User: Which surface of the Antitoxin SocA-like Panacea domain-containing protein from Bacteroidota does this 89-residue minibinder cover?

Target: MFDIDKSKAINSMLFVLNQLGAEKSDAHKVFKILYFADQKHLVNYGRPITGDTYVKMEYGPVPSFLRNVSEGNEKEGLINKTNKHFLTTSYQYDEEDLSESEVECLKEAIAENKDISFKKLTEKSHDSAWQNAQWRIDYLAMAKAVTNNPDILNYIKINALNEQMCF

Starting binder: MRRRRRRLRNKLDRLVIVRINGVPFFINVGRGVVEVVAPDGASVLVELRNPEDLDRLLELIRRSRRFRRVRLDEEGLERIREAIERHLR

Here is the predicted structure of the unmutated complex.
């Protein structure tokens, strides 16, 4: 199991907000972009970007820590909701906190999803990992939703175990 | 040491999988950093500042009992060297 990296999680969300602009930064779109970016990095590099806990919601996966940040329940004032739907920030992401591969995956997820409708984005996010979850969406399931490659799946398991052993 | 390791891992941006005698080895290459990971979790992470640092990486692997346990021999080390060199630019 991967642990959250709160600094990378916050800076990933800031990166997305910085790139989308205010008119495209509805919470649903932001959270799905983050889910797809984590999924991309997971299957291409063997570890997530954020390590946030994604939970099964009606309209797709939602990162639980970053949802709390967006609602002012964590890191108050960093990210604000203008209404129930749109997120804003006056902060820039810190490039020291994201690797080149993490930025690459975020950019790709943004480019692929920024102009997709709510309905199509929801359908895309209802992948096998979401469908098979009861509440918490498993990272290995997120990887299996987009790859059958046994080598990368084993590497993901290795990385998850190594993270648990780093105390 | 944990802050240095995290800082170095943040520079990793490419993963290459090399099969040596049926065993997959995971080679992460980034800007001046290389990590080699065996399927049992054995790993070496080295900063590459000079050409001889690659030789040092291979010597660390060569001397490692954990990498020998996963049957990494001299021919396998040469394949790892070649994979790293192919992706250093």
């Amino acid at each position: 199991m991967f642990d959250i990296d709160k600094s990378k999680a916050i800076n990933s969300m800031l990166f997305v907000l910085n790139q989308l602009g205010a008119e495209k930064s509805d919470a649903h779109k932001v959270f799905k972009i983050l889910y797809f970016a984590d999924q991309k990095h997971l299957v291409n590099y063997g570890r997530p970007i954020t390590g946030d806990t994604y939970v099964k919601m009606e309209y797709g996966p939602v990162p639980s820590f970053l949802r709390n940040v967006s609602e002012g329940n964590e890191k108050e004032g960093l990210i604000n909701k203008t209404n129930k739907h749109f997120l804003t920030t006056s902060y820039q992401y810190d490039e020291e906190d994201l690797s080149e591969s993490e930025v690459e995956c975020l950019k790709e997820a943004i480019a692929e999803n920024k102009d997709i409708s709510f309905k199509k984005l929801t359908e895309k996010s209802h992948d096998s990992a979401w469908q098979n979850a009861q509440w918490r969406i498993d990272y290995l399931a997120m990887a299996k939703a987009v790859t059958n490659n046994p080598d990368i799946l084993n590497y993901i398991k290795i990385n998850a175990l190594n993270e648990q052993m780093c105390f | 040491m944990r802050r240095r390791r995290r800082r170095l891992r943040n520079k990793l941006d490419r993963l290459v999988i090399v099969r040596i005698n049926g065993v997959p080895f995971f080679i992460n290459v980034g800007r001046g950093v290389v990590e080699v990971v065996a399927p049992d979790g054995a790993s070496v992470l080295v900063e590459l500042r000079n050409p001889e640092d690659l030789d040092r990486l291979l010597e660390l692997i060569r001397r490692s009992r954990r990498f020998r346990r996963v049957r990494l021999d001299e021919e396998g080390l040469e394949r790892i060297r070649e994979a790293i060199e192919r992706h250093l630019r």

Expert: A mostly helical one. The binder's strands lie across target Tyr45, Asp151 and Tyr155, while its first helix reaches target Asp5, Lys8 and Phe167. All structures and binding changes here are computed, not measured.

User: Do the binder mutations Arg9Gln, Arg31Ala and Val37Ile together impair binding?

Expert: Yes, predicted binding is impaired, so the start remains the baseline. Originally, binder Val37 rests on target Tyr155, binder Arg9 grazes target Arg47, and binder Arg31 has no stable partner. The new design cannot be placed reliably, leaving the cause unclear.

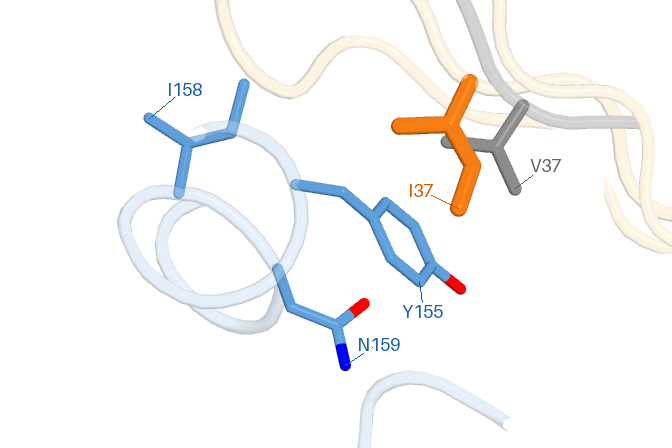
Val37Ile, old side chain gray and new orange, with target Tyr155, Ile158 and Asn159 in blue. Each close-up shows one of several predicted models, with close polar atoms joined by dashes; the text counts only contacts that most of the models share.

User: Does Phe26Arg give the target a stronger partner?

Expert: No, a weaker one is predicted. The phenylalanine, on strand 2, lies against target Asp151 and Tyr155. Arginine yields no dependable pose, suggesting that the ring's packing matters more than a positive charge near the aspartate.

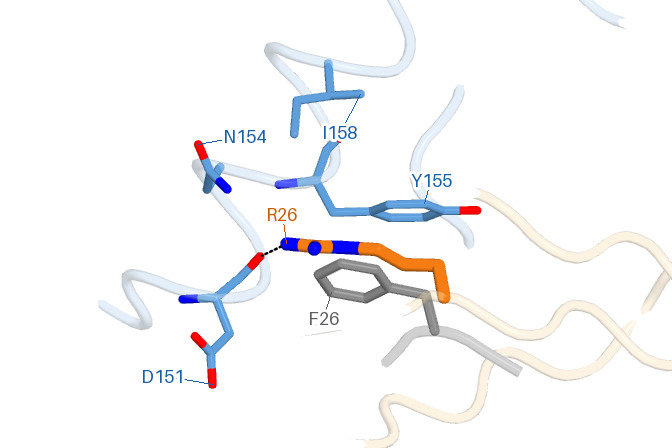
Phe26Arg with target Asp151, Asn154, Tyr155 and Ile158.

User: Are Asn28Ile, Arg31Asn and Gly41Tyr expected to enhance or reduce affinity?

Expert: They are expected to reduce it. Binder Asn28 hydrogen-bonds to target Tyr155, which isoleucine's side chain cannot do, and binder Gly41 skims target Ile158, where tyrosine might crowd. With the new placement uncertain, no single mutation can be blamed.

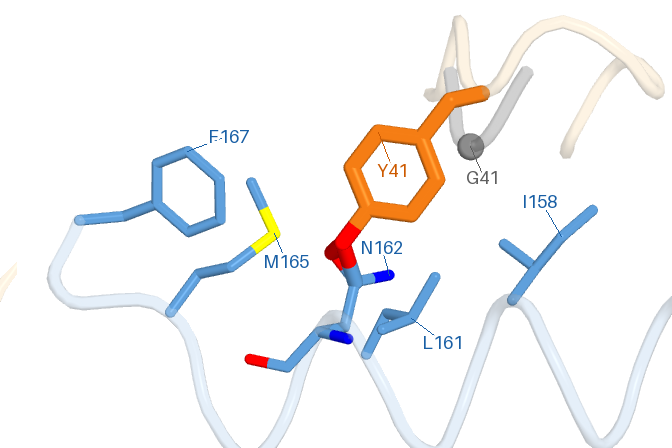
Gly41Tyr with target Ile158, Leu161 and Asn162.

User: How does Asn28Glu look for binding?

Expert: Promising: predicted binding improves, and this becomes the baseline. On strand 2, glutamate keeps the hydrogen bond to target Tyr155, packs against it and adds a salt bridge to target Arg47. That charge pairing probably helps, and binder Phe26 also gains contact with target Ile158.

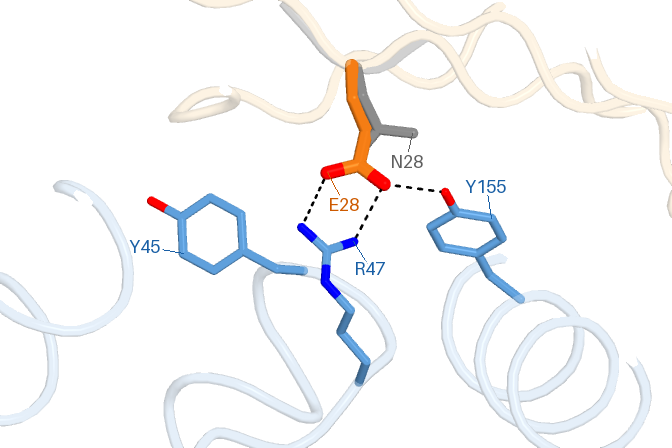
Asn28Glu with target Tyr45, Arg47 and Tyr155.

User: Does Phe26Tyr impair binding?

Expert: No, it improves modelled binding and is carried forward. The ring still sits against target Asp151 and Tyr155, and the residue now hydrogen-bonds to target Asn154 and the Asp151 backbone. Tyrosine seems to suit this spot by combining aromatic packing with a polar tip.

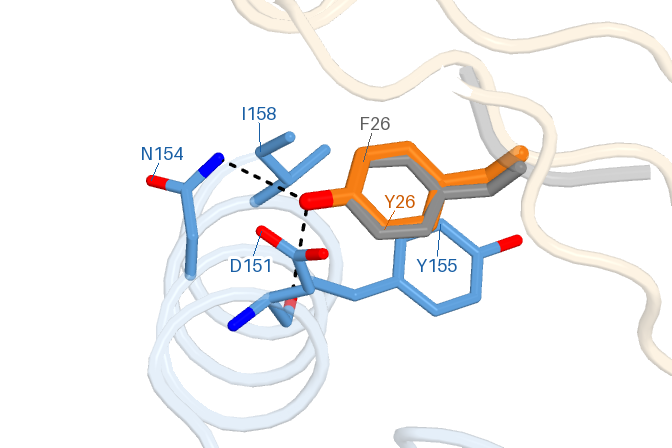
Phe26Tyr with target Asp151, Asn154 and Tyr155.

User: Does Val37Thr make a stronger partner than the baseline?

Expert: No, an equivalent one by prediction, so valine stays. Threonine, similarly branched, preserves strand 3's packing against target Tyr155 and also touches target Ile158.

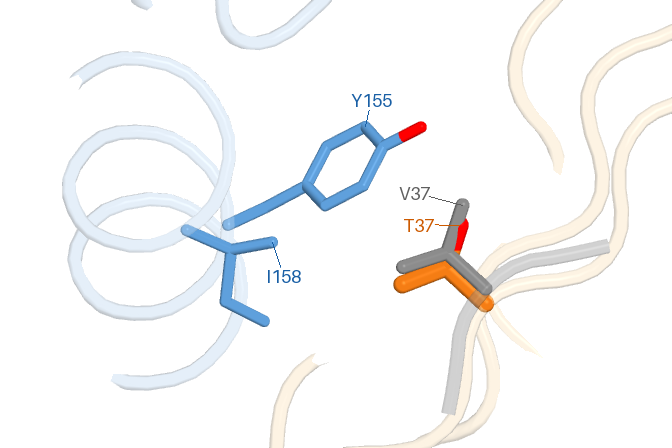
Val37Thr with target Tyr155 and Ile158.

User: Is Arg2Lys affinity-enhancing or affinity-reducing?

Expert: It is expected to be neither, and is not kept. The helix 1 arginine hydrogen-bonds to the backbone of target Cys166, whereas lysine only brushes target Phe167. That bond appears dispensable.

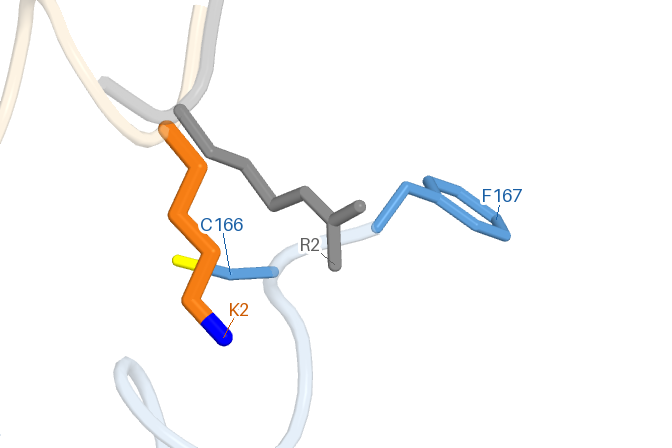
Arg2Lys with target Cys166 and Phe167.

User: How does Asn50Ser look?

Expert: Unremarkable, with computed binding unchanged, so the baseline stands. Neither residue in this loop engages the target steadily. Binder Arg2 loses its bond to target Cys166, again without apparent cost.

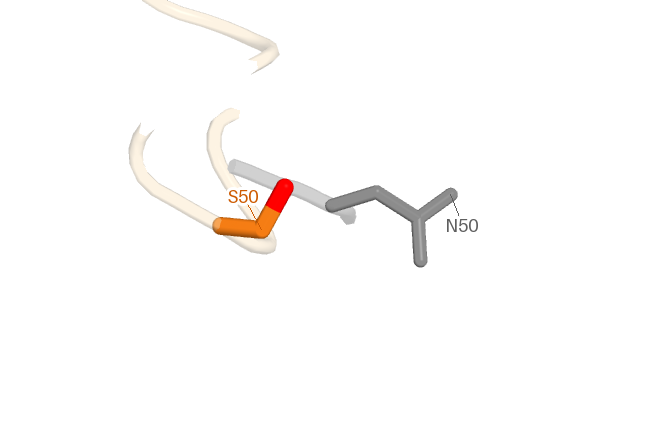
Asn50Ser, with no target residue near enough to draw.

User: Do Arg9Glu, Lys11Arg and Arg63Asn impair binding?

Expert: Yes, predicted binding suffers, and they are dropped. Binder Arg9, in helix 1, sits near the like-charged target Arg47, but glutamate forms no lasting contact in its place. Binder positions 11 and 63 have no steady partner before or after.

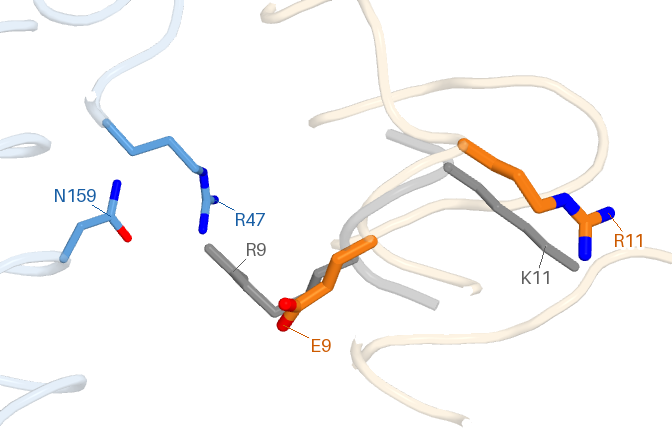
Arg9Glu and Lys11Arg with target Arg47 and Asn159.

User: Does Arg9Glu alone give a stronger partner?

Expert: No, the prediction is a weaker one, so this mutation could account for the previous loss. Reversing the charge near target Arg47 produces no salt bridge. Binder Arg2 loses its backbone bond to the target, but that is harmless in other designs, so the contacts do not explain the result.

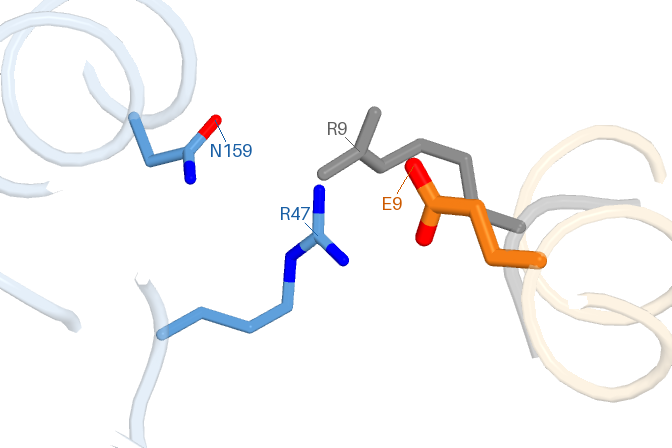
Arg9Glu with target Arg47 and Asn159.

User: Should Arg14Lys, Val23Lys and Glu35Gln enhance or reduce affinity?

Expert: They are expected to enhance it, and all join the baseline. On strand 3, binder Gln35 hydrogen-bonds to target Tyr155, where glutamate has no steady contact. Binder position 14 still just grazes target Tyr45, and position 23 stays unengaged. The new bond is a plausible cause, though no design isolates it.

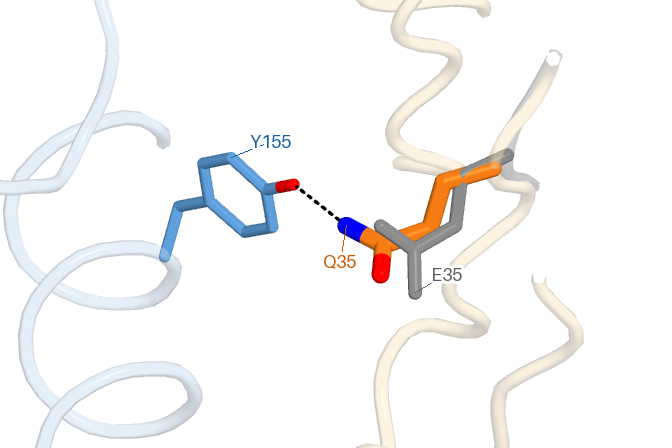
Glu35Gln with target Tyr155.

User: How do Arg5Gln, Arg6Phe and Glu28Gly look?

Expert: Poor; modelled binding deteriorates. Binder position 6 trades a salt bridge with target Asp5 for packing against target Asp5 and Lys8, while binder Gln5 scarcely reaches target Cys166. Glycine gives up the contacts with target Arg47 and Tyr155. Either lost salt bridge could contribute.

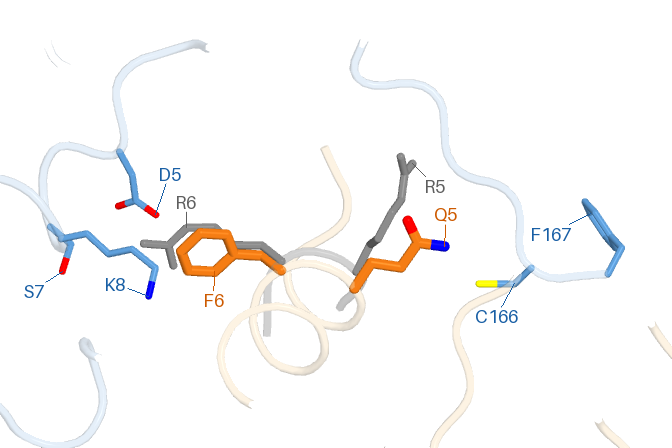
Arg6Phe and Arg5Gln with target Asp5, Lys8 and Cys166.

User: Does Leu15Asn impair binding?

Expert: Yes, predicted binding is impaired. The strand 1 leucine nestles against target Tyr45 and Tyr155. Asparagine keeps the former and bonds to the backbone of target Asn44, but loses the latter. A polar bond apparently cannot replace hydrophobic contact with both rings.

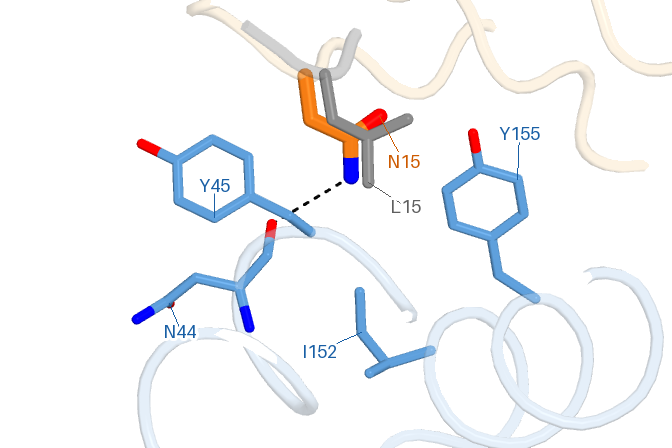
Leu15Asn with target Asn44, Tyr45 and Tyr155.

User: Do Arg2Asp, Arg6Gly and Tyr26Lys make a stronger partner?

Expert: No, a far weaker one is predicted, with no reliable pose. They remove the side chains that touch target Cys166, pair with target Asp5, and pack and bond around target Asp151. Losing the ring fits the Phe26Arg result, but its share is unknown.

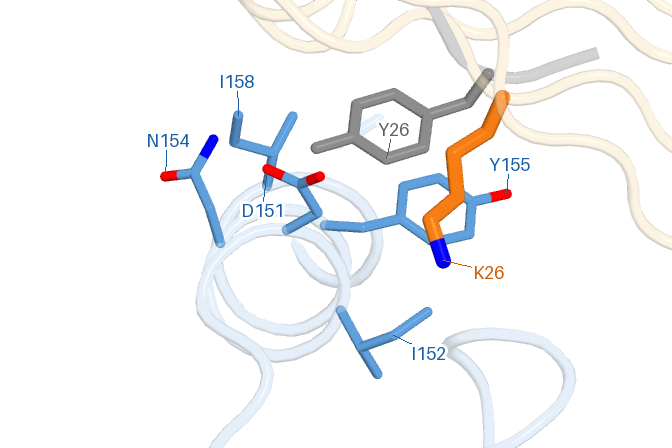
Tyr26Lys with target Asp151, Asn154 and Tyr155.

User: On the current baseline, is Val37Thr enhancing or reducing?

Expert: Expected to be neither, so it is not adopted. Both side chains lie against target Tyr155 and Ile158. Binder Arg31 gains a salt bridge to target Glu100 without evident benefit.

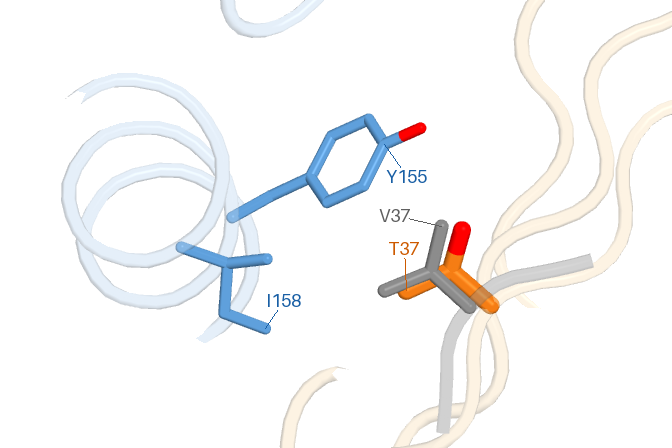
Val37Thr beside target Tyr155 and Ile158.

User: How do Leu15Arg, Tyr26Lys and Arg89Leu look?

Expert: Very poor; computed binding deteriorates sharply, and the binder's placement becomes uncertain. Charged side chains replace the leucine and tyrosine that cover target Tyr155, and binder Arg89 no longer supplies a charge for target Glu100. Disrupted packing is a likely cause, though the effects cannot be separated.

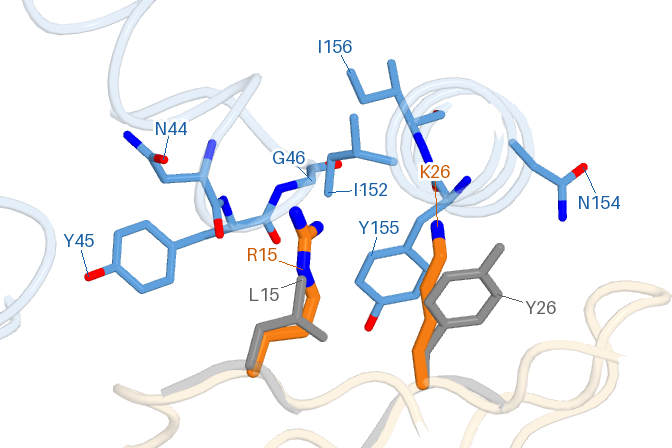
Leu15Arg and Tyr26Lys, laid onto the earlier design's pose, with target Tyr45, Asn154 and Tyr155.

User: Does Leu45Ile impair binding?

Expert: No; predicted binding is left intact, and the baseline stays. This strand 4 position makes no steady target contact either way. Binder Val37 slips off target Ile158 at no visible cost.

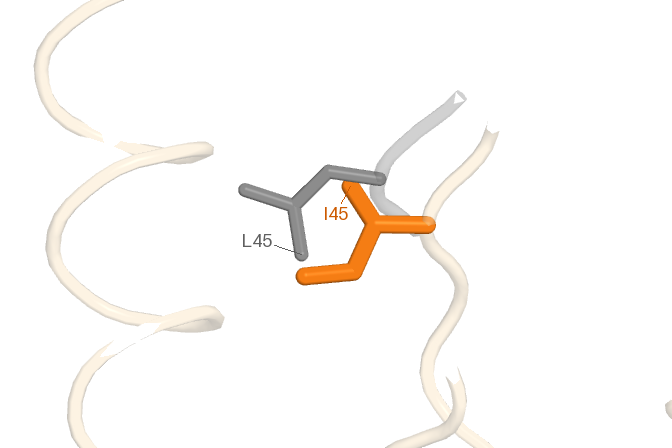
Leu45Ile, with no target residue close enough to show.

User: Do Val37Thr, Arg49Lys and Ala83Val give the target a stronger partner?

Expert: Yes, a stronger one is predicted, and all are kept. Threonine, like valine, meets target Tyr155 and Ile158, and is neutral alone. Binder positions 49, in a loop, and 83, in helix 4, remain unengaged, so the contacts leave this gain unexplained.

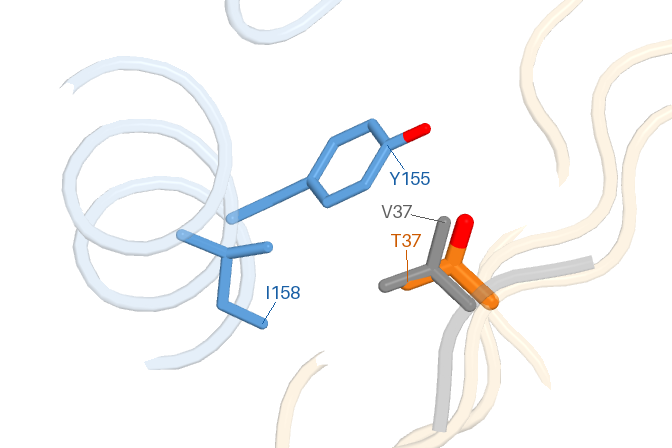
Val37Thr near target Tyr155 and Ile158.

User: Which design is best overall?

Expert: That last one, carrying Arg14Lys, Val23Lys, Phe26Tyr, Asn28Glu, Glu35Gln, Val37Thr, Arg49Lys and Ala83Val. Its predicted binding is far better than the start's, and its interface is modelled with confidence.

Final binder: MRRRRRRLRNKLDKLVIVRINGKPFYIEVGRGVVQVTAPDGASVLVELKNPEDLDRLLELIRRSRRFRRVRLDEEGLERIREVIERHLR

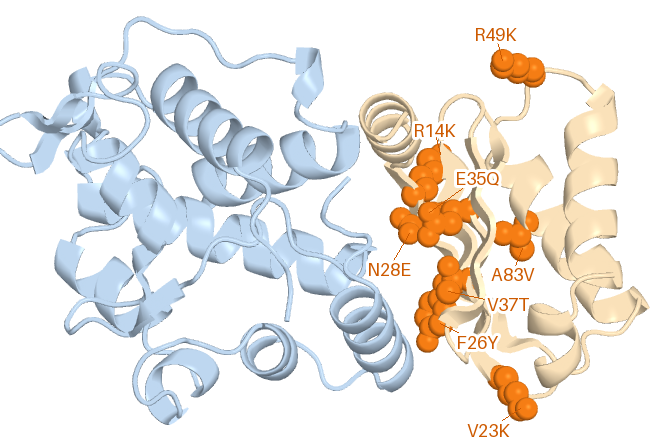
The final complex, target pale blue and binder pale orange, with side chains that differ from the start as orange spheres.

User: What does this target want from a binder?

Expert: The predictions favor strands that surround target Tyr155 with packing and well-placed polar groups. Binder position 15 suits a hydrophobic leucine against target Tyr45 and Tyr155. Position 26 suits an aromatic ring, preferably tyrosine, bonding to target Asp151 and Asn154. Position 28 suits glutamate opposite target Arg47, and position 37 accepts valine or threonine. Glutamine at 35 may help, though its hydrogen bond is not among the final contacts.

Around that core, binder arginines meet target acids: Arg6 with Asp5 and Asp97, Arg19 with Asp151, and Arg31 and Arg89 with Glu100, although none is tested alone. The predictions disfavor polar or charged replacements at binder position 15, basic residues at 26, glutamate at 9, and combinations that strip away the salt bridges.